# Mutating an antibody against a histidine kinase domain

An arginine on one of the target's helices meets both chains of this antibody Fv, through charge, packing and hydrogen bonds. The target is a signal transduction histidine kinase dimerisation/phosphoacceptor domain-containing protein from the Terrabacteria group.

Target sequence: MGVSRSTLVHDIRNQLSAMSMLVTLLERTELPDDVSEHLSLAGTGFRSVLDEPDLATTSHHDLNSALSAFLQGLEALETEQISDELGQLCQEAVSRVPSARETWAELAH

Starting antibody: VH: EVTLKESGPALVKPTQTLTLTCTFSGFSLSEIGVELGWIRQPPGKALEWLANIKSSDKKHYNPSLKNRLTISKDTSKNQVVLTMTNMDPVDTATYYCARSLIDFPTVWGQGTMVTVSS VL: DIQMTQSPSSLSASVGDRVTITCLASEDIDFFLAWYQQKPGKAPKLLIYAATRLQSGVPSRFSGSGSGTDYTLTISSLQPEDFATYYCQQAYDGALTFGGGTKVEIK

In silico complex, binder last:
């Protein structure tokens, strides 16, 4: 048997929760305005998707837009002088995006 | 490669002002996500946060001690300084300098013991 | 002020045991919680931050869980070097509050 819908929903919710938590942590720091703006858009998008338990009504554009904003914010942050620890968090978070997009694409089918 | 070292008096008399200096190396306070602060621990008791300072010079203090604490930095010397006024024997503790990431102390100095006694 | 109630205050365990330590916050702290290990005469060492995130260099036998007001540190198989005092710490309201500590002793 292939991967069930409930397994895909669980996997994507775990990925989004992790990325949403990172946005929340980063918003506690003093960020450049463009970084802050991108991360705020990403966080709003992640929370909107997470508010749907089964993801049945969530727009595909909304999640992909949130993931794009997330990447833009993290890439902009990495051009700044940041601590090694913060850099490792960002790199981990960026590494999750391809898997999240793939899982989301399967759900949207 | 990150180091933090506390310095200051080991003995202070009641009512005196304590001044502690944290000298650090291996990083810059201008890095995003970095803050420095002070935490103390009375012998055999729990840890108590005192204050922190960010690269922007924004400062936060333990509300119960706010009127007694001042934190400042000297980026040219890689130092953060804590002053605490009106010392009392209950303030006897080990005082730690710590670097935090997003309010989580991640790197700690060895600590310095301060005794407040007549 | 957010108060952190840590339990138990002490426990005795053998090498290889599974150990759990709990921390109860007086209000929802939304995963802004860290766990520290402290050995006598030494500064605390960060184990876990943001409730579940393992600090670099910390062995995988350490894990954190929980949400809201209830958080747990678990050591899956206790090792000789794990006998220490453990503290939780909340970072939710900017006024960092530590738990009272849990001393883990050899049985």
């Amino acid at each position: 048997m292939g991967v069930s819908r409930s397994t895909l929903v669980h996997d994507i919710r775990n990925q989004l929760s992790a990325m949403s938590m990172l946005v929340t942590l980063l918003e506690r720091t003093e960020l450049p305005d463009d970084v802050s703006e991108h991360l705020s858009l990403a966080g709003t998008g992640f929370r909107s998707v997470l508010d749907e338990p089964d993801l049945a009504t969530t727009s595909h554009h909304d999640l992909n837009s949130a993931l794009s904003a997330f990447l833009q914010g993290l890439e902009a942050l990495e051009t700044e002088q940041i601590s090694d620890e913060l850099g490792q968090l960002c790199q981990e978070a960026v590494s999750r995006v391809p898997s999240a997009r793939e899982t989301w694409a399967e759900l949207a089918h | 490669e990150v180091t933090l070292k506390e310095s200051g008096p080991a003995l202070v008399k009641p009512t005196q002002t304590l001044t502690l200096t944290c000298t650090f190396s291996g990083f810059s306070l201008s890095e995003i996500g970095v803050e420095l602060g002070w935490i103390r621990q009375p012998p055999g008791k729990a840890l108590e946060w005192l204050a922190n300072i960010k690269s922007s010079d924004k400062k936060h203090y333990n509300p119960s001690l706010k009127n007694r604490l001042t934190i400042s930095k000297d980026t040219s010397k890689n130092q953060v300084v804590l002053t605490m006024t009106n010392m009392d024997p209950v303030d006897t503790a080990t005082y730690y300098c710590a670097r935090s990431l997003i309010d989580f102390p991640t790197v700690w100095g060895q600590g310095t013991m301060v005794t407040v006694s007549s | 002020d957010i108060q952190m109630t840590q339990s138990p205050s002490s426990l005795s365990a053998s090498v290889g045991d599974r150990v759990t330590i709990t921390c109860l916050a007086s209000e929802d702290i939304d995963f802004f919680l860290a766990w520290y290990q402290q050995k006598p005469g030494k500064a605390p060492k960060l184990l876990i931050y943001a409730a579940t995130r393992l600090q670099s260099g910390v062995p995988s036998r350490f894990s954190g869980s929980g949400s809201g007001t209830d958080y747990t540190l678990t050591i899956s198989s206790l090792q000789p070097e794990d006998f220490a005092t453990y503290y939780c710490q909340q970072a939710y309201d900017g006024a960092l509050t530590f738990g009272g500590g849990t001393k883990v002793e050899i049985k």

That arginine is Arg28. Antibody residues are marked HC (heavy chain) or LC (light chain), unmarked residues belong to the target, and numbering is sequential along each chain. Each step mutates the template, the best design so far. All structures and outcomes are computed predictions about the interface, not measurements.

## The heavy-chain loops

What does HC Thr106→Ile do in CDR-H3?

Predicted binding stays about level, so the template stands. Threonine touches Glu85 and hydrogen-bonds to it, while isoleucine finds no lasting partner, suggesting that the bond contributes little.

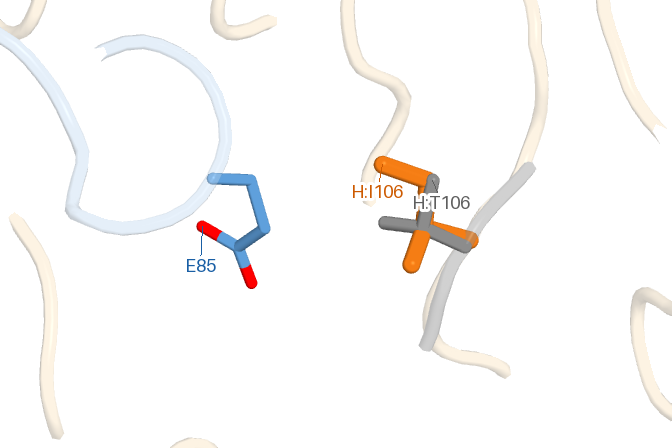
HC Thr106→Ile beside Glu85, with the old side chain gray, the new one orange and target residues blue. Each close-up shows one of several predicted models, with close polar atoms joined by dashes; the text goes by what most predictions agree on, which may be fewer bonds.

How does HC Leu101→Arg fare in the same loop?

It comes out behind in the prediction. Arginine rests against Glu85, as leucine does, and adds a hydrogen bond to Gln88. HC Ile32 gains Leu86, but LC Phe32 loses Leu25. A charged group may be poorly suited to the target leucines nearby.

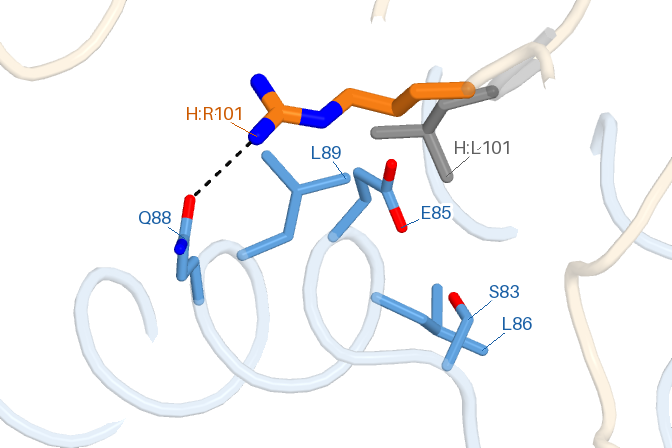
HC Leu101→Arg with Glu85, Leu86, Gln88 and Leu89.

What follows from HC Glu31→Lys in CDR-H1?

This mutation is predicted to strengthen binding and enters the template. Lysine keeps glutamate's contacts with Gln81 and Ile82 and adds Ser83. HC Val34 also reaches Ser83, and HC Arg99 gains a salt bridge to Asp84 and packing against Glu85, though HC Ile32 loses Leu77. Removing a negative charge beside this acidic stretch plausibly eases repulsion.

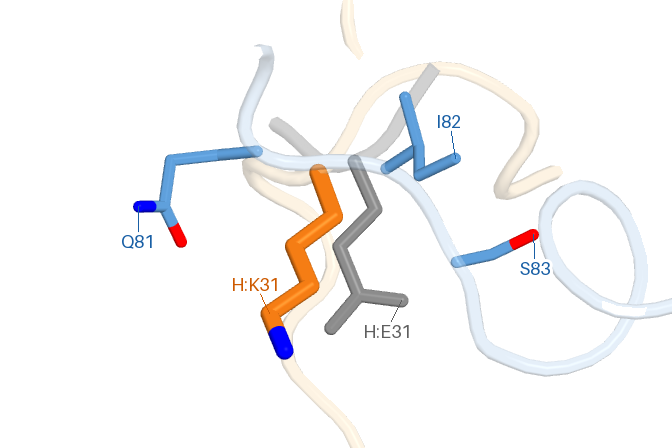
HC Glu31→Lys beside Gln81, Ile82 and Ser83.

## Around Glu92 and Glu30

What happens with LC Arg53→Asp in CDR-L2?

The design is predicted to bind much more weakly. Arginine forms a salt bridge with Glu92, whereas aspartate has no stable contact and is probably repelled. LC Tyr49 gains Leu89, but HC Ile32 loses Pro32, and LC Phe31 loses Thr24 and Leu25.

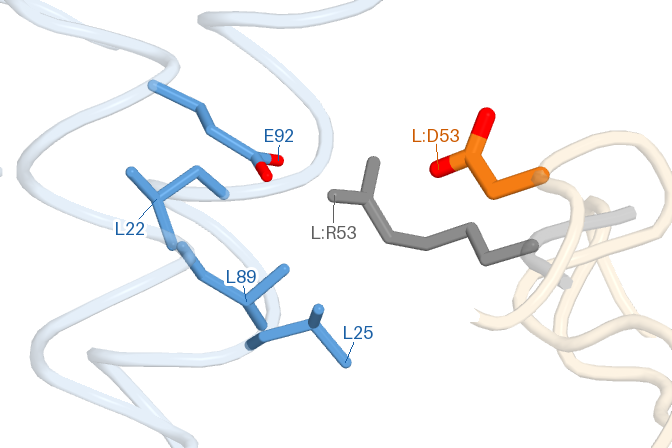
LC Arg53→Asp with Leu22, Leu25, Leu89 and Glu92.

Does HC Ser56→Lys in CDR-H2 make a difference?

It is expected to hurt. Serine hydrogen-bonds to Glu30, while lysine merely lies against it, forming no salt bridge despite the opposite charge. HC Ile32 and LC Phe31 lose the same contacts as in the previous step.

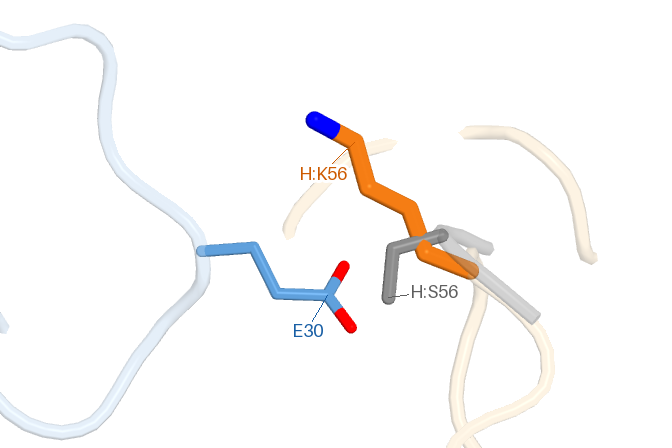
HC Ser56→Lys beside Glu30.

And HC Ser56→Tyr?

This is a far poorer predicted binder, so serine stays. Tyrosine also trades the Glu30 hydrogen bond for packing. Contacts shift elsewhere, with LC Phe31 again leaving Thr24 and Leu25. Both results suggest that this position suits a small hydrogen-bond donor.

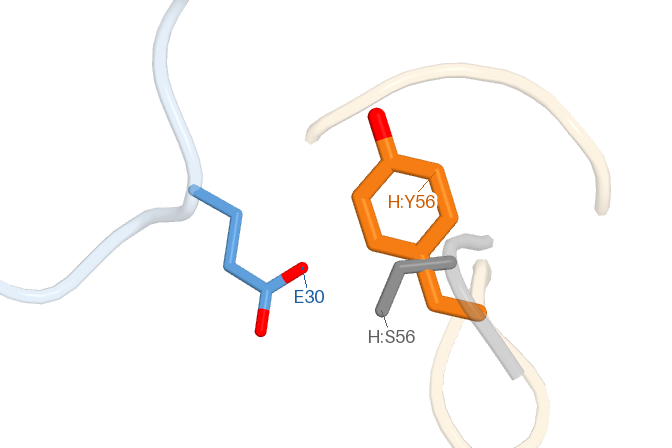
HC Ser56→Tyr beside Glu30.

## The leucine-rich face and its surroundings

What comes of HC Leu101→Phe in CDR-H3?

The design is predicted to bind more tightly and becomes the template. Leucine touches only Glu85, but the ring also reaches Thr29, Leu86 and Leu89. HC Ile32 gains Leu86 and HC Lys54 gains Glu30, while HC Arg99 gives up its Asp84 bridge and some packing on Glu85 is lost. A broad nonpolar side chain seems to fill this patch better than leucine or arginine.

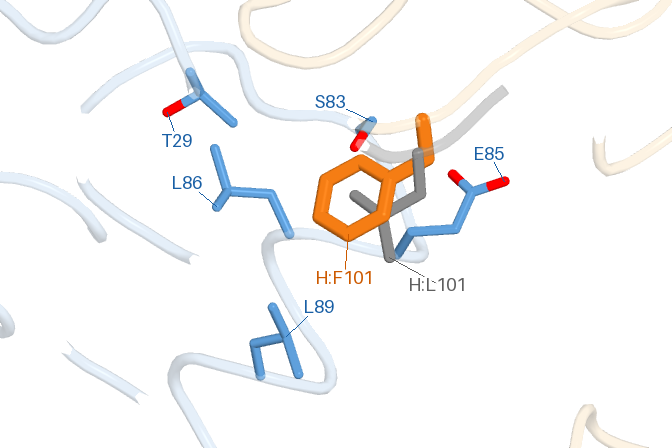
HC Leu101→Phe among Thr29, Glu85, Leu86 and Leu89.

Does HC His60→Ser in CDR-H2 matter?

The prediction is essentially unchanged, and histidine stays. Neither residue makes a persistent contact with the target.

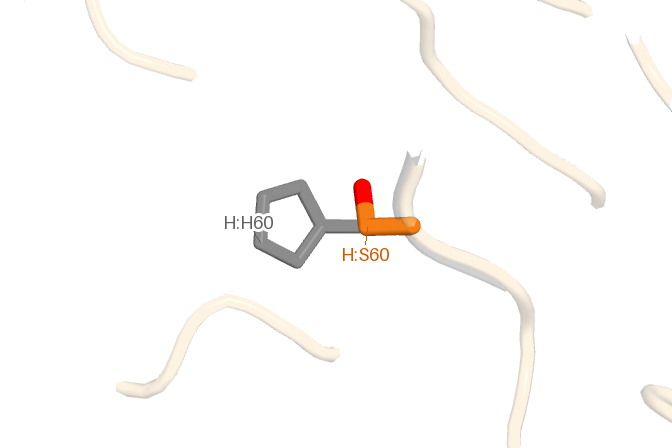
HC His60→Ser, with no target residue near enough to draw.

How about LC Tyr49→Arg in the framework?

It comes out far behind in the prediction. Tyrosine only grazes Leu89, arginine holds no contact, and HC Phe101 loses Thr29. Charge beside a nonpolar patch may be costly, but these small changes do not fully explain so large an effect.

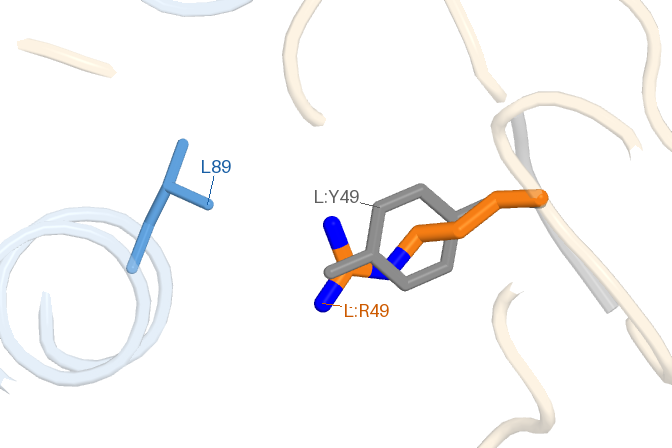
LC Tyr49→Arg near Leu89.

Where does LC Ala50→Arg in CDR-L2 leave the design?

It is predicted to weaken binding greatly. Arginine keeps alanine's contact with Leu25, reaches Met21 and hydrogen-bonds to Thr24. However, HC Ile32 loses Glu80 and HC Phe101 loses Thr29. Accommodating its bulk and charge may cost more than the added contacts return.

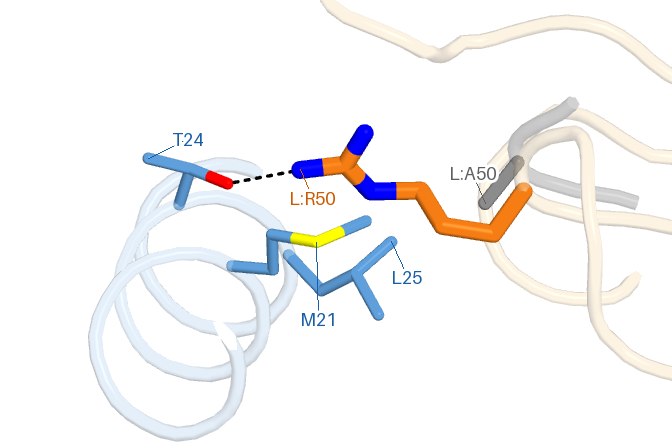
LC Ala50→Arg with Met21, Thr24 and Leu25.

## The target's loops and Arg28

What is the effect of HC Gly33→Lys in CDR-H1?

The result is a poorer predicted binder. Glycine lightly brushes Thr29 and Ser83, and lysine only skims Gln81. HC Ser55 and HC Ser56 gain hydrogen bonds to Glu30, but HC Lys31 loses Gln81 and Ile82, and HC Ile32 loses Pro32. A long side chain here may unseat the loop.

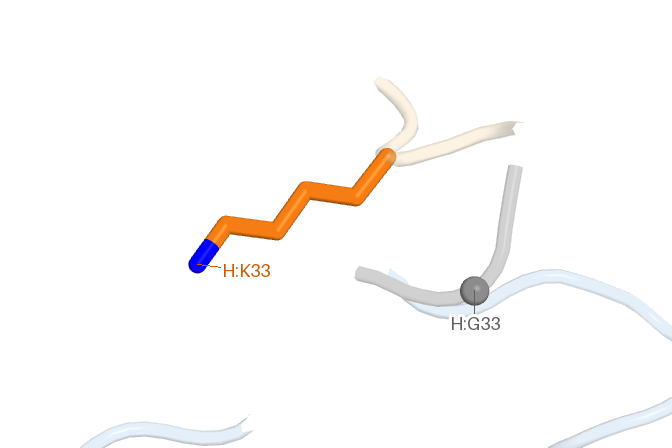
HC Gly33→Lys, with the old binder overlaid on the new pose and no target residue near enough to draw.

How does the design respond to HC Ile102→Phe in CDR-H3?

The mutation is expected to hurt badly. Isoleucine sits against Leu25 and Arg28, while phenylalanine keeps Leu25 but exchanges Arg28 for Leu26 and Leu86. Heavy-chain contacts with Glu30, Pro32 and Ser83 are also lost, suggesting that the ring displaces the neighbouring loops.

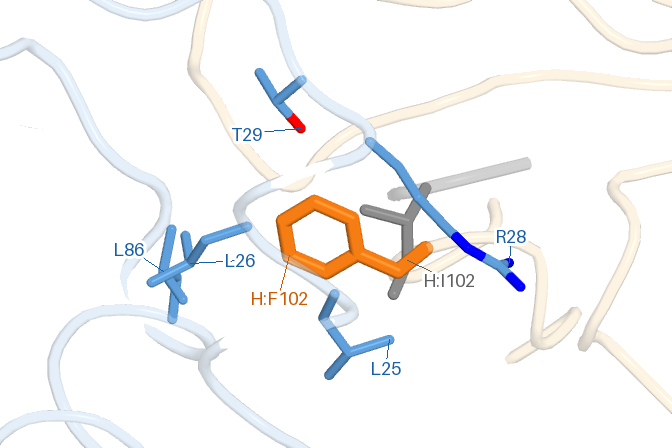
HC Ile102→Phe among Leu25, Leu26, Arg28 and Leu86.

What does LC Tyr92→Glu do in CDR-L3?

It roughly ties with the template in the prediction and is not kept. Both residues hydrogen-bond to Arg28 through their backbone, which probably explains the tolerance.

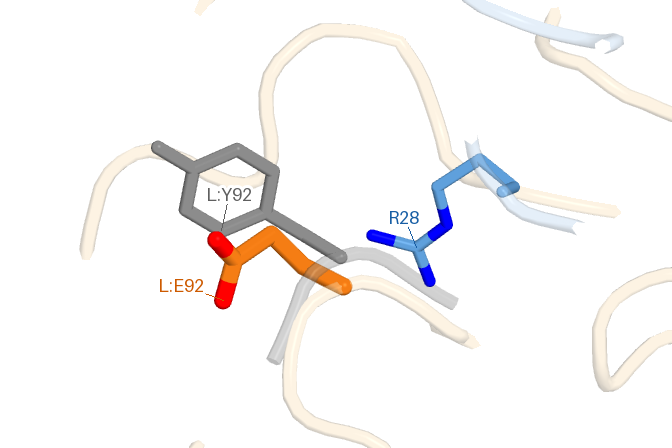
LC Tyr92→Glu beside Arg28.

Back in CDR-H1, what about HC Lys31→Asn?

Predicted binding is about the same, so lysine stays. Asparagine keeps Gln81 and Ile82 but loses Ser83, while HC Ile102 gains Thr29 and HC Thr106 regains packing against Glu85.

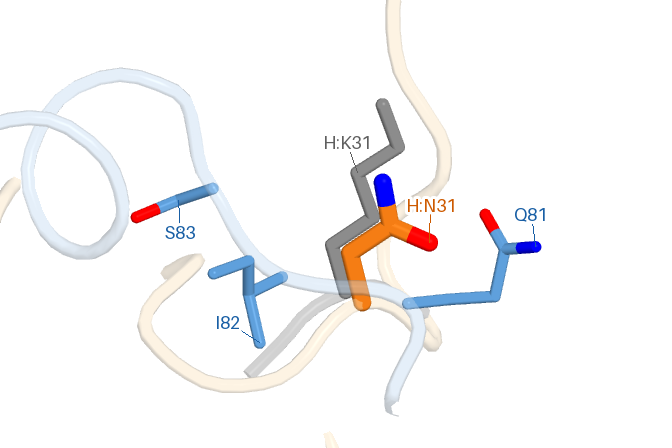
HC Lys31→Asn with Gln81, Ile82 and Ser83.

And HC Lys31→Thr?

It too comes out about level in the prediction, and the template stands. Threonine touches Gln81, Ile82 and Ser83, as lysine does. Among other shifts, Ser83 gains a backbone hydrogen bond from HC Gly33 and loses HC Val34. Since neutral residues match lysine, the earlier gain likely reflects removing glutamate more than adding positive charge.

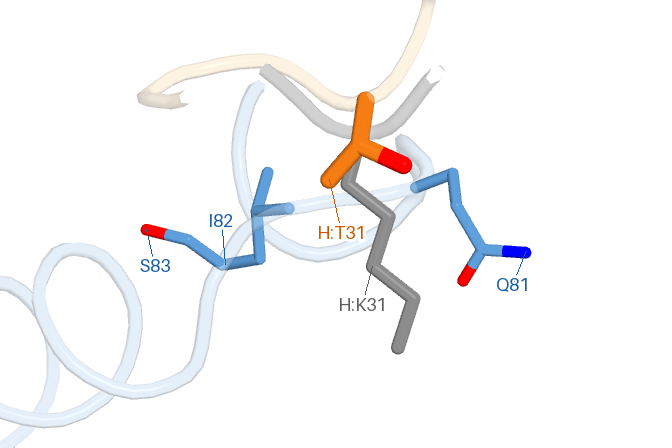
HC Lys31→Thr with Gln81, Ile82 and Ser83.

## The whole interface

The best design carries HC Glu31→Lys/HC Leu101→Phe. It comes out far ahead of the start in the prediction, and its interface is modelled with confidence.

Final antibody: VH: EVTLKESGPALVKPTQTLTLTCTFSGFSLSKIGVELGWIRQPPGKALEWLANIKSSDKKHYNPSLKNRLTISKDTSKNQVVLTMTNMDPVDTATYYCARSFIDFPTVWGQGTMVTVSS VL: DIQMTQSPSSLSASVGDRVTITCLASEDIDFFLAWYQQKPGKAPKLLIYAATRLQSGVPSRFSGSGSGTDYTLTISSLQPEDFATYYCQQAYDGALTFGGGTKVEIK

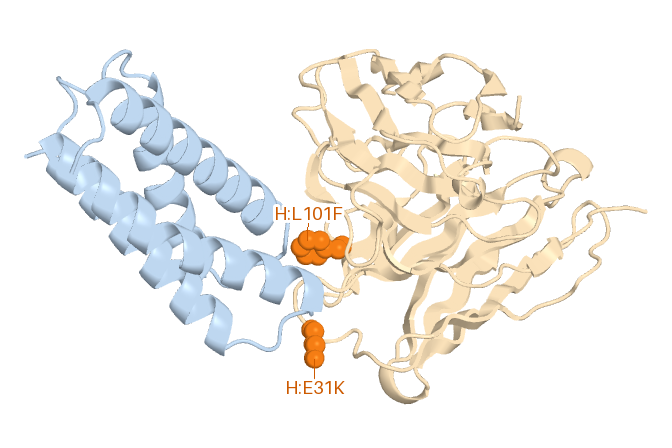
The final complex, with the target pale blue, the binder pale orange and HC Glu31→Lys/HC Leu101→Phe as orange spheres.

What does this target want from a binder?

The predictions favor a closely fitted nonpolar centre: an aromatic ring at HC 101 against Leu86 and Leu89, isoleucine at HC 102, and a small residue at LC 50 against Leu25. Around it, they favor a positive LC 53 for Glu92, a small donor at HC 56 for Glu30, and a neutral polar or positive residue at HC 31.

In the model, Arg28 is held by a salt bridge from HC Asp103, the ring of LC Phe32 and the backbone of LC 91 and LC 92, while HC Ile32 pairs its backbone with Gln81 and Ser83. What each of these contributes is untested.

The predictions disfavor acids at HC 31 and LC 53, bulk at HC 33 and HC 56, phenylalanine at HC 102, and arginine at HC 101, LC 49 or LC 50, even where it adds a hydrogen bond.